# Binder design against a DUF1801 domain-containing protein

The target is a DUF1801 domain-containing protein from Bacteroidota.

Target sequence: MATSKFKTVAEYFAKQPEDTQKTLLALKKIILKTAPNAEELINYDIPAYALVKGGKRDKQIMIAGYKKFAGFYVGTGILQNFAKELSEYVVGKASVQFPNNQPLPEKLIIEIIQFKKKQIS

Starting binder sequence: QSEKEQLKQILESPDAKSMFAIFYALDMAPDEGDDEGVDKRYEKAKEAVKDMSESEFEEYVEELLNQ

Structure prediction before any mutation:
């Protein structure tokens, strides 16, 4: 059964390691700055931001907490367009990980979100 | 490659099994030739690892990396 472990993003954040909470909050701020109408929810037991009303997984950005990093999930087909800019980070097909206690690359994150928003339109 | 690096960080996570299921569903699945939806992969991964011991889980992940 797909009952979520957390009811809210705030509840999720509160359970994460303290340094990771800071990284997740910084990511959330950038996401909502770039997509101010995004719907905040829990999906796959992690915070998600639906870029269009009622958007499912493929129209969402998700973030996840690790011990030393936050994961930033944008889906496949996005991050490859930013390979040079992301060369310093741990990158998968659908996600990039941002270390705790370091400045986030805010401009790059905004560009990635804007690219995803255009893909959805 | 970066999948190996991501899996190493997942293994260090306090909620490693849950994070593995997310990574498996969202990052490891190829776009072509995969008949299972993301939702089904996520639930299958969660079920597969839920009862593994820590050492069984680490061995399982290492086997995936070496395929």
């Amino acid at each position: 059964m797909a009952t979520s472990k957390f009811k809210t993003v705030a509840e999720y954040f509160a359970k994460q390691p303290e340094d990771t909470q800071k990284t997740l909050l910084a990511l959330k701020k950038i996401i909502l700055k770039t997509a101010p109408n995004a719907e905040e929810l829990i999906n796959y037991d992690i915070p998600a931001y639906a870029l269009v009303k009622g958007g499912k997984r493929d129209k969402q950005i998700m973030i996840a907490g690790y011990k030393k990093f936050a994961g930033f999930y944008v889906g496949t087909g996005i991050l490859q367009n930013f390979a040079k800019e992301l060369s310093e980070y741990v990158v998968g097909k659908a996600s990039v990980q941002f270390p705790n206690n370091q400045p986030l690359p805010e401009k790059l994150i905004i560009e990635i979100i804007q690219f995803k928003k255009k893909q959805i339109s | 490659q970066s999948e190996k690096e991501q899996l190493k960080q997942i293994l260090e996570s306090p909620d490693a099994k849950s994070m593995f299921a997310i990574f498996y569903a969202l990052d490891m699945a190829p776009d072509e030739g995969d008949d299972e939806g993301v939702d089904k992969r996520y639930e299958k991964a969660k079920e597969a690892v839920k009862d593994m011991s820590e050492s069984e889980f680490e061995e399982y992940v290492e086997e995936l990396l070496n395929q």

Every structure and effect reported here comes from prediction, not measurement.

## Round 1

Under Q6M+D35N, the interface with the target is predicted to become stronger. In binder helix 1, Gln6 gives up hydrogen bonds to target Gly92 and Ser95, and the flexible, nonpolar Met6 lies against both and Gln97. In helix 3, Asp35 has no lasting contact, whereas Asn35 hydrogen-bonds to target Arg57 and Asp58. A neutral amide plausibly suits this oppositely charged pair better than an acid does. Either replacement could be responsible, and both enter the baseline, the best design so far.

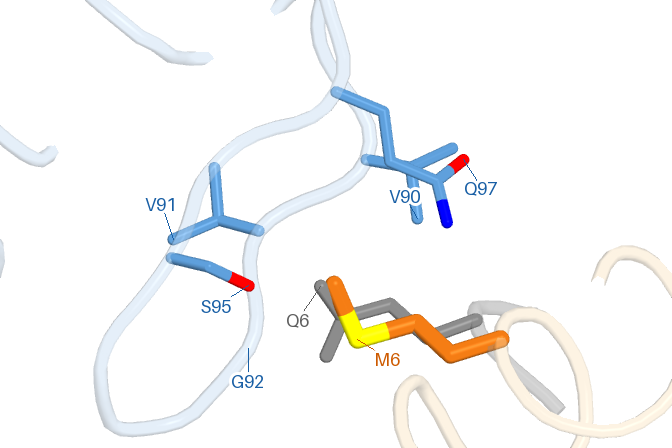
Q6M, with the old side chain in gray, the new one in orange, and target Val90, Val91, Gly92, Ser95 and Gln97 in blue. These views use one predicted model apiece and draw its polar contacts as dashes; the text counts only contacts that most of the models share.

## Round 2

Binding to the target under E32D+N35E is predicted to be impaired. The binder's loop residue Glu32 forms a salt bridge with target Arg57 and hydrogen-bonds to Thr76, while the shorter Asp32 holds neither. Glu35 loses the hydrogen bonds of Asn35 and only grazes target Lys56 and Arg57, perhaps repelled by Asp58. The baseline stands.

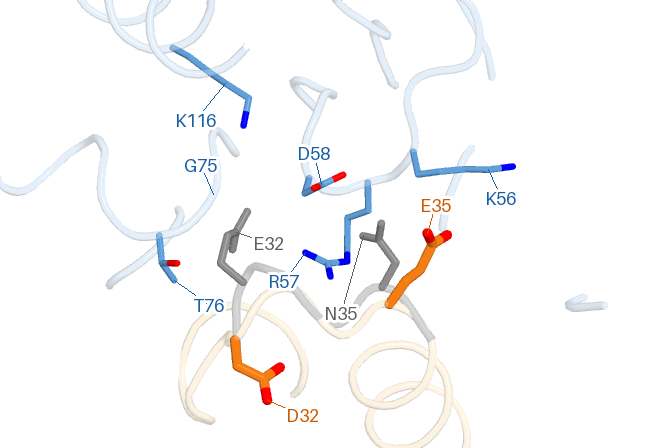
N35E and E32D, shown with target Lys56, Arg57, Asp58, Gly75 and Thr76.

## Round 3

I'd call D15S+D34Y a predicted loser for binding the target. Both are binder loop positions. Ser15 lacks the charge to keep Asp15's salt bridge with target Lys5. Asp34 only brushes target Arg57, while the larger Tyr34 reaches Thr76 and Lys93. That added contact may not repay the lost charge pair, or the ring itself may disturb the loop. Neither replacement is kept.

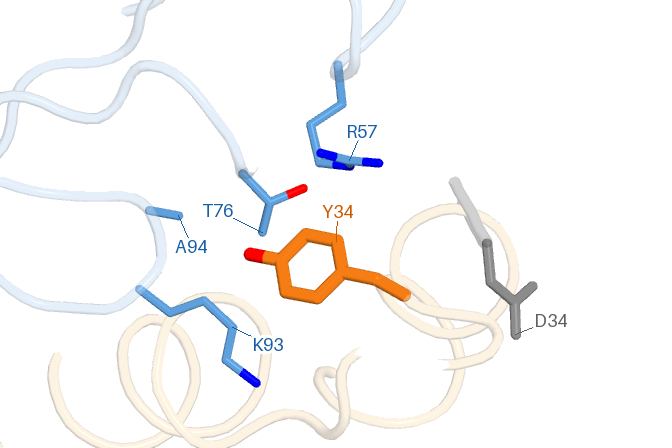
D34Y with target Arg57, Thr76, Lys93 and Ala94, the old binder superimposed on the new pose.

## Round 4

What is modeled in this case is D15P+K46I, and it appears to impair predicted binding. Two salt bridges disappear: binder Asp15 with target Lys5, and binder Lys46, in helix 3, with target Asp45. Neither nonpolar substitute finds a lasting partner. Lost charge pairing is a reasonable explanation, though proline also restricts the loop backbone. The baseline is unchanged.

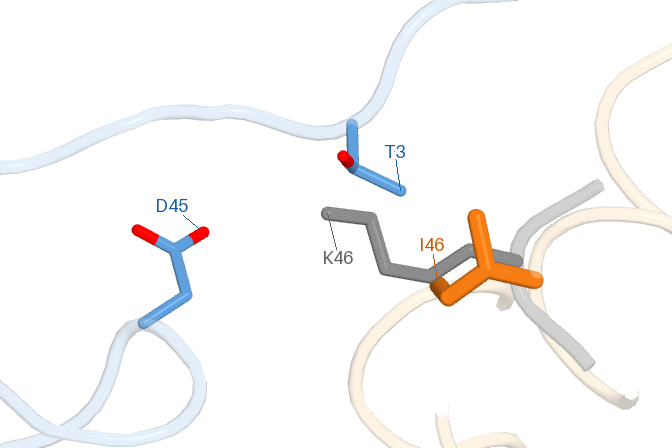
K46I beside target Thr3 and Asp45.

## Round 5

Under I10V+L26R, the interface is predicted to become much weaker. In binder helix 2, Leu26 rests against target Tyr44, Arg57 and Tyr73. Arg26 loses both aromatic contacts and brings its positive charge close to that of Arg57. In helix 1, Val10 meets target Tyr66 more fully than Ile10 does, so repulsion and lost packing at position 26 are the likelier cause. The pair is dropped.

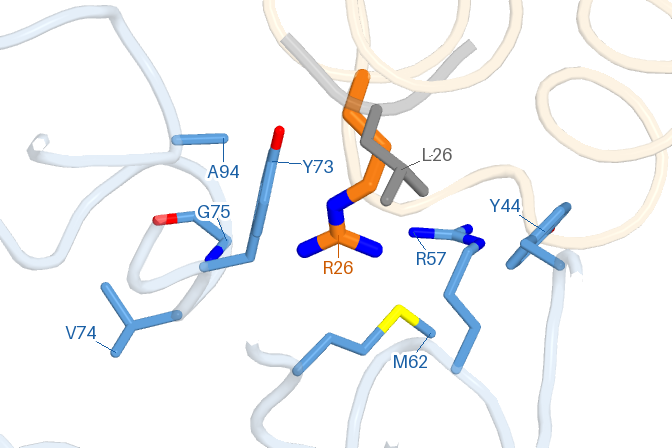
L26R among target Tyr44, Arg57, Met62, Tyr73, Gly75 and Ala94.

## Round 6

Binding under E5A+L26W+D27E is predicted to be impaired. Ala5, in binder helix 1, retains little of Glu5's contact with target Val90. Trp26 trades target Tyr44 and Tyr73 for Met62, Gly75 and Ala94 while staying against Arg57. Next to it, Glu27 keeps Asp27's hydrogen bonds to Ser95 and the target backbone from Lys93 to Ser95. Binder Glu32 also loses its salt bridge with target Arg57, possibly displaced by the bulky indole. The causes cannot be separated, and the baseline stays.

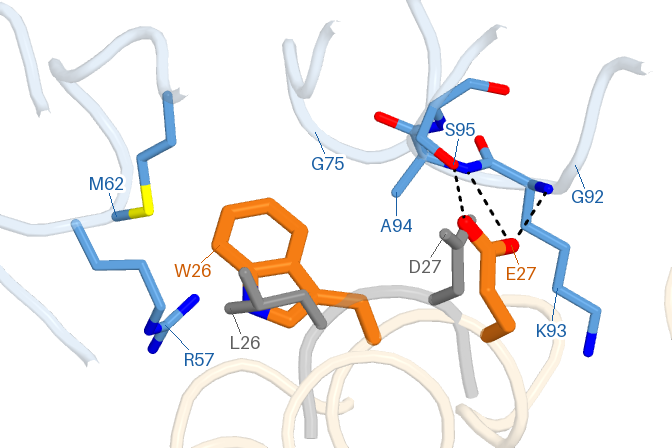
D27E and L26W with target Arg57, Met62, Gly75 and Gly92 through Ser95.

## Round 7

I'd call S2Y+V38Y+Y42V a heavy loser for predicted binding. Near the start of binder helix 1, Tyr2 swaps Ser2's hydrogen bond to the target Val91 backbone for one to Ser95 and spreads over Val90 to Gly92. In helix 3, Tyr38 keeps Val38's contact with target Arg57 but not with Tyr44. Val42 still touches Tyr44 but cannot make Tyr42's hydrogen bonds to target Asp45 and the Tyr44 backbone. A loosened helix 3 may explain the drop, and nothing carries forward.

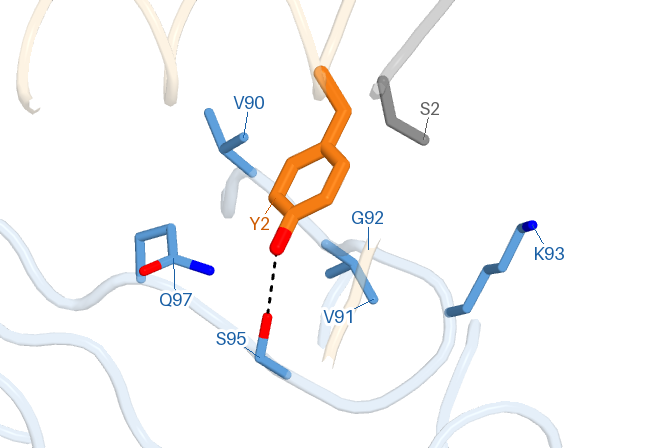
S2Y against target Val90 through Lys93, Ser95 and Gln97.

## Round 8

What is modeled here is M19L+G33D, and it appears to enhance predicted binding. The direct contacts do not explain why: Leu19 in binder helix 2 leans on target Tyr66 as Met19 does, and loop residue 33 only skims target Arg57 before and after. Elsewhere, binder Ser13 gains contacts with target Tyr66 and Lys67, and binder Pro14 with Lys67. The branched leucine may settle this region, or aspartate may steady the loop. Both replacements join the baseline.

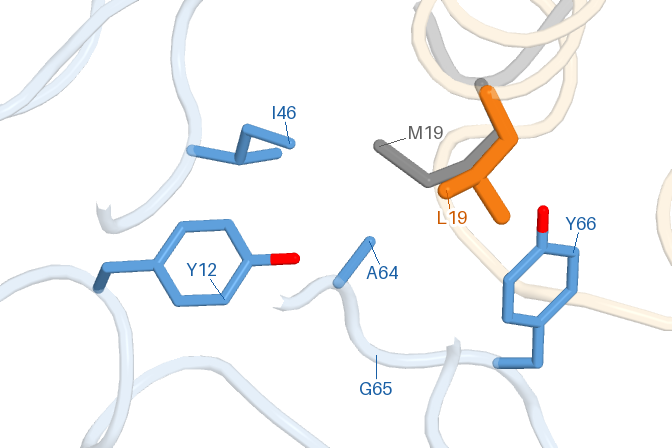
M19L with target Tyr12, Ile46, Ala64, Gly65 and Tyr66.

## Round 9

Under P14I+E43I, the interface is predicted to become weaker. Ile14 keeps Pro14's contact with target Pro17 but not with Lys67, and neighboring binder Ser13 lets go of target Tyr66 and Lys67. Proline's rigidity may help shape this binder loop. In helix 3, Glu43 has only a faint contact with target Ala2, and Ile43 has none that lasts. The baseline is retained.

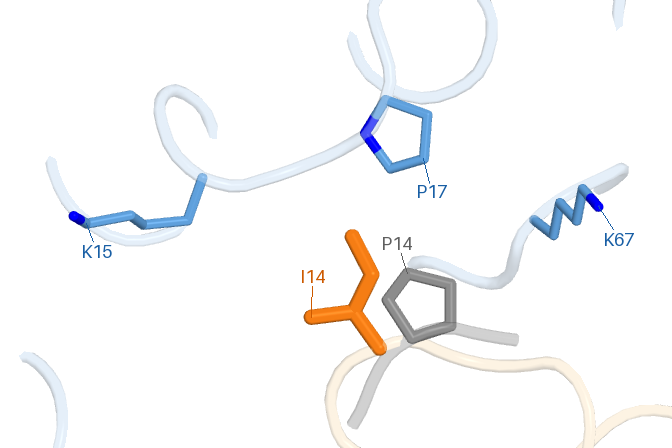
P14I near target Lys15, Pro17 and Lys67.

## Round 10

Binding under S2N+Q9N+L26M is predicted to be improved. Asn2 preserves the hydrogen bond to the target Val91 backbone. Asn9, also in binder helix 1, stays against target Phe69 and adds a hydrogen bond to Gln97. Met26 keeps Leu26's current partners, target Arg57, Met62 and Tyr73, and also reaches Ala94, suggesting that a flexible, uncharged chain suits this site. Binder Met6 gains contact with target Val91, Gly92 and Ser95. All three replacements enter the baseline and share the credit.

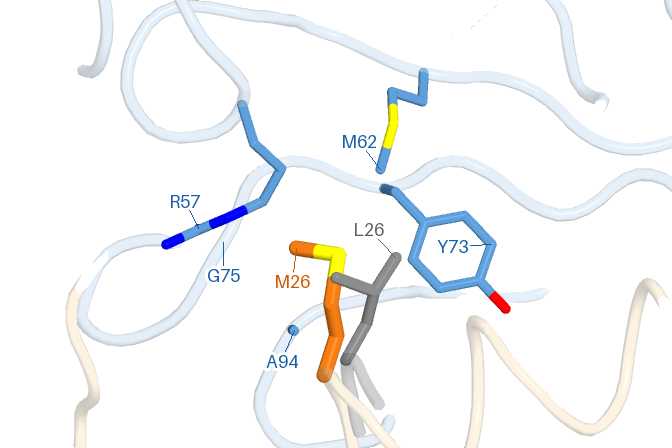
L26M among target Arg57, Met62, Tyr73, Gly75 and Ala94.

## Round 11

I'd call D34S+E59S neutral for predicted binding. Like Asp34, Ser34 only brushes target Arg57, and position 59 in binder helix 4 stays out of the interface. Binder Asp33 gains a hydrogen bond to target Thr76 without evident benefit. Neither acid seems essential, and the baseline stays as it is.

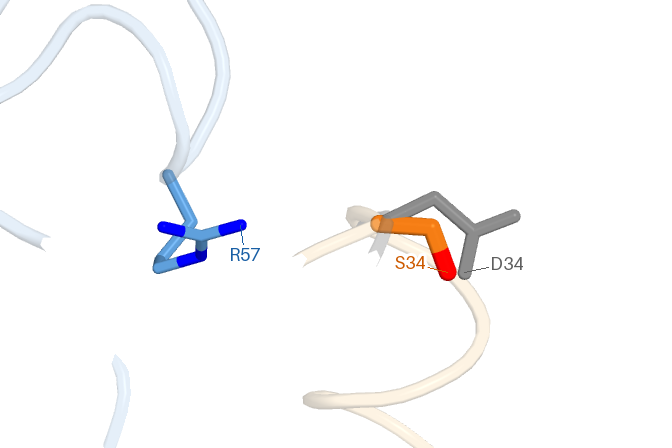
D34S beside target Arg57.

## Round 12

What is modeled this time is E5Q+E54D, and it appears to leave predicted binding about the same. Gln5 rests against target Val90 just as Glu5 does, suggesting that this contact relies on side-chain length more than charge. Position 54, in binder helix 4, does not engage the target in either form. Neither replacement is adopted.

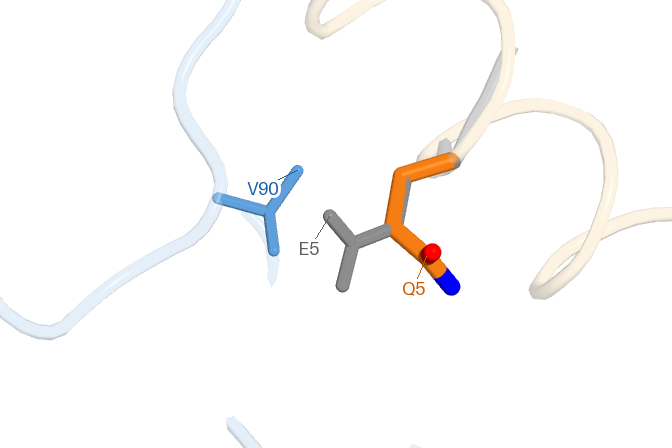
E5Q beside target Val90.

## Round 13

Under F23W+Y42E, the interface is predicted to become far weaker. In binder helix 2, Phe23 and Trp23 both make only marginal contact with target Tyr73. Glu42 still touches target Tyr44 and gains a salt bridge with Arg57, but loses Tyr42's hydrogen bond to Asp45. As in round 7, a large drop accompanies removal of this tyrosine, which suggests that its ring and hydroxyl matter, although the bulk of Trp23 could contribute. The baseline holds.

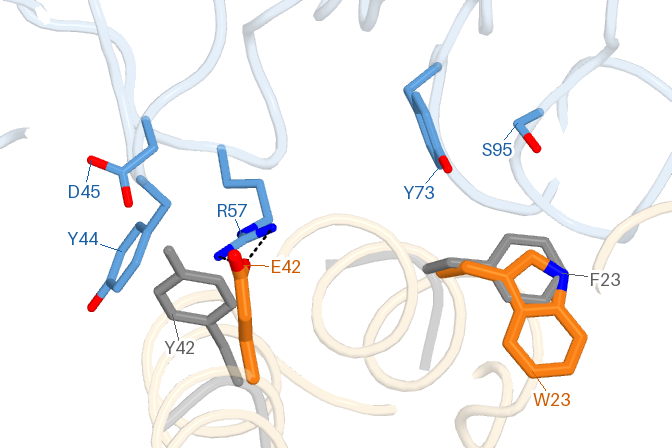
Y42E and F23W with target Tyr44, Asp45, Arg57, Tyr73 and Ser95.

## Round 14

Binding under L19F+E32D is predicted to be severely impaired. Phe19 extends beyond Leu19's contact with target Tyr66 to Ala64 and Gly65. Glu32 only grazes target Thr76 in this baseline, while Asp32 forms a salt bridge with Arg57. Despite these gains, binder Glu12, Ser18 and Ile22 lose their contacts with target Lys67, Asp45 and Met62, respectively. The ring may wedge helix 2 out of place, but E32D also features in the predicted loss of round 2. Both are discarded.

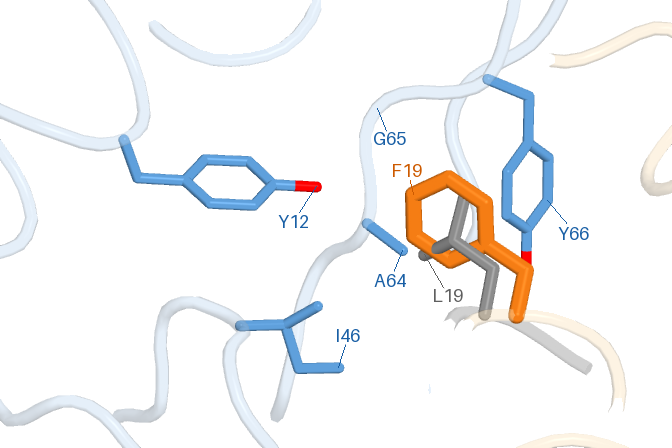
L19F with target Tyr12, Ile46, Ala64, Gly65 and Tyr66.

## Round 15

I'd call D34E+K50N a loser for predicted binding. Little changes directly: Glu34 loses a faint contact with target Arg57, and Asn50, in binder helix 3, loses one with target Met1. However, binder Asp33 loses its backbone hydrogen bond to target Arg57, and binder Asn35 its hydrogen bonds to Asp58. The longer side chain at 34 may unsettle its neighbors. The baseline is kept.

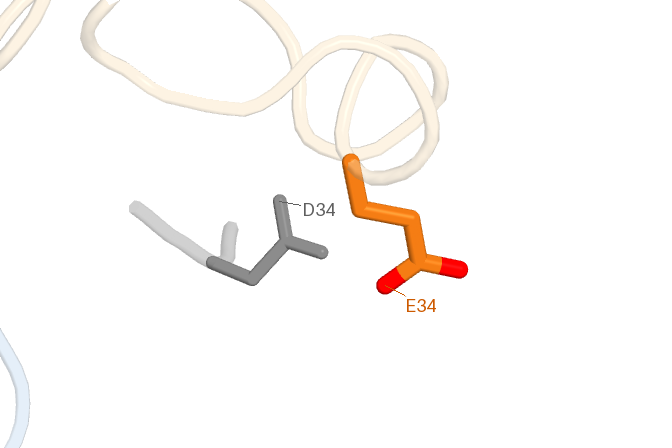
D34E, with the old binder superimposed on the new pose and no target residue close enough to draw.

## Round 16

What is modeled in this case is E5Q+S18T+D34S, and it appears to leave predicted binding essentially unaffected. Gln5 and Ser34 again keep their predecessors' contacts. In binder helix 2, Ser18 hydrogen-bonds to target Asp45, whereas Thr18 bonds to target Lys5. A small hydroxyl side chain seems able to serve either partner. The baseline does not change.

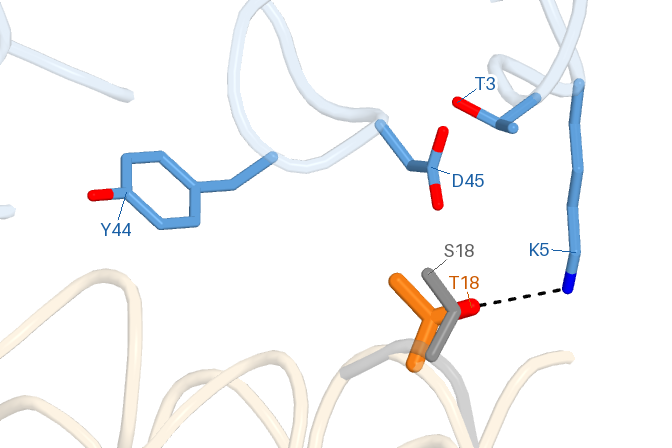
S18T with target Thr3, Lys5, Tyr44 and Asp45.

## Round 17

Under I10L+E12R+D34Q, the interface is predicted to become weaker. In binder helix 1, the differently branched Leu10 loses Ile10's contact with target Tyr66. Arg12 keeps little of Glu12's contact with target Lys67, as might be expected between like charges. Gln34 reaches target Thr76, but binder Asp33 and Asn35 lose the same hydrogen bonds as in round 15. Any of these could be costly, and none is kept.

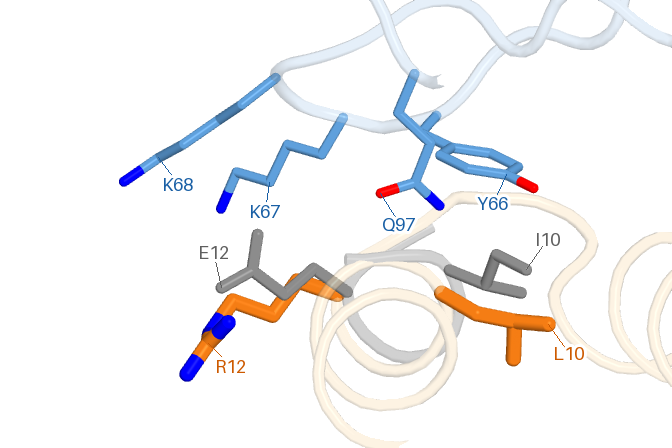
E12R and I10L with target Tyr66, Lys67, Lys68 and Gln97.

## The best design

The round 10 baseline is the best overall, carrying S2N+Q6M+Q9N+M19L+L26M+G33D+D35N. Its modeled interface is confident, and it is predicted to bind far better than the starting design.

Final binder sequence: QNEKEMLKNILESPDAKSLFAIFYAMDMAPDEDDNEGVDKRYEKAKEAVKDMSESEFEEYVEELLNQ

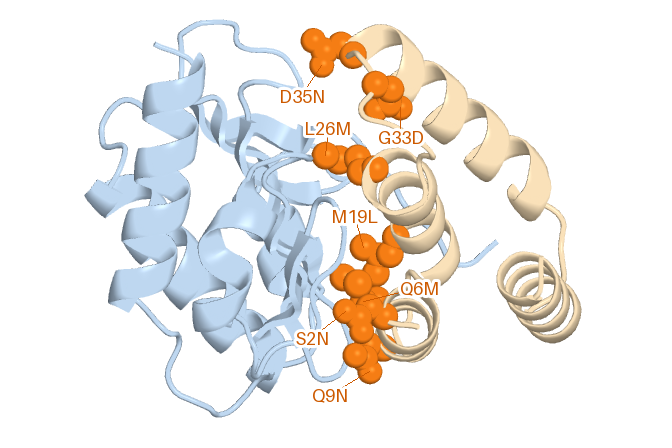
The final complex, with the target in pale blue, the binder in pale orange and side chains that differ from the start as orange spheres.

## What the predictions favor

Every round combines replacements, so preferences at single positions are inferences. In binder helix 1, the predictions favor a small polar residue at 2 for the target Val91 backbone, glutamate or glutamine at 5 against Val90, and methionine at 6 along Val90 to Gly92, Ser95 and Gln97. Asn9 suits target Phe69 and Gln97, and Ile10 suits Tyr66.

In binder helix 2, they favor a small hydroxyl at 18 and medium-sized nonpolar side chains nearby: Leu19 against target Tyr66, Ile22 against Tyr44, Ile46 and Met62, and Met26 among Arg57, Met62, Tyr73 and Ala94. Binder Asp27 supplies an acid for the target backbone from Lys93 to Ser95. In helix 3, they favor a neutral amide at 35 for target Arg57 and Asp58, with binder Asp39 and Tyr42 holding Tyr44 and Tyr42 also bonding to Asp45.

The predictions argue against positive charge at binder positions 12 and 26, near target Lys67 and Arg57, and against an acid at 35. They also disfavor large rings at 19 and 26, anything longer than aspartate at 34, and giving up binder Pro14, Asp15, Glu32 or especially Tyr42.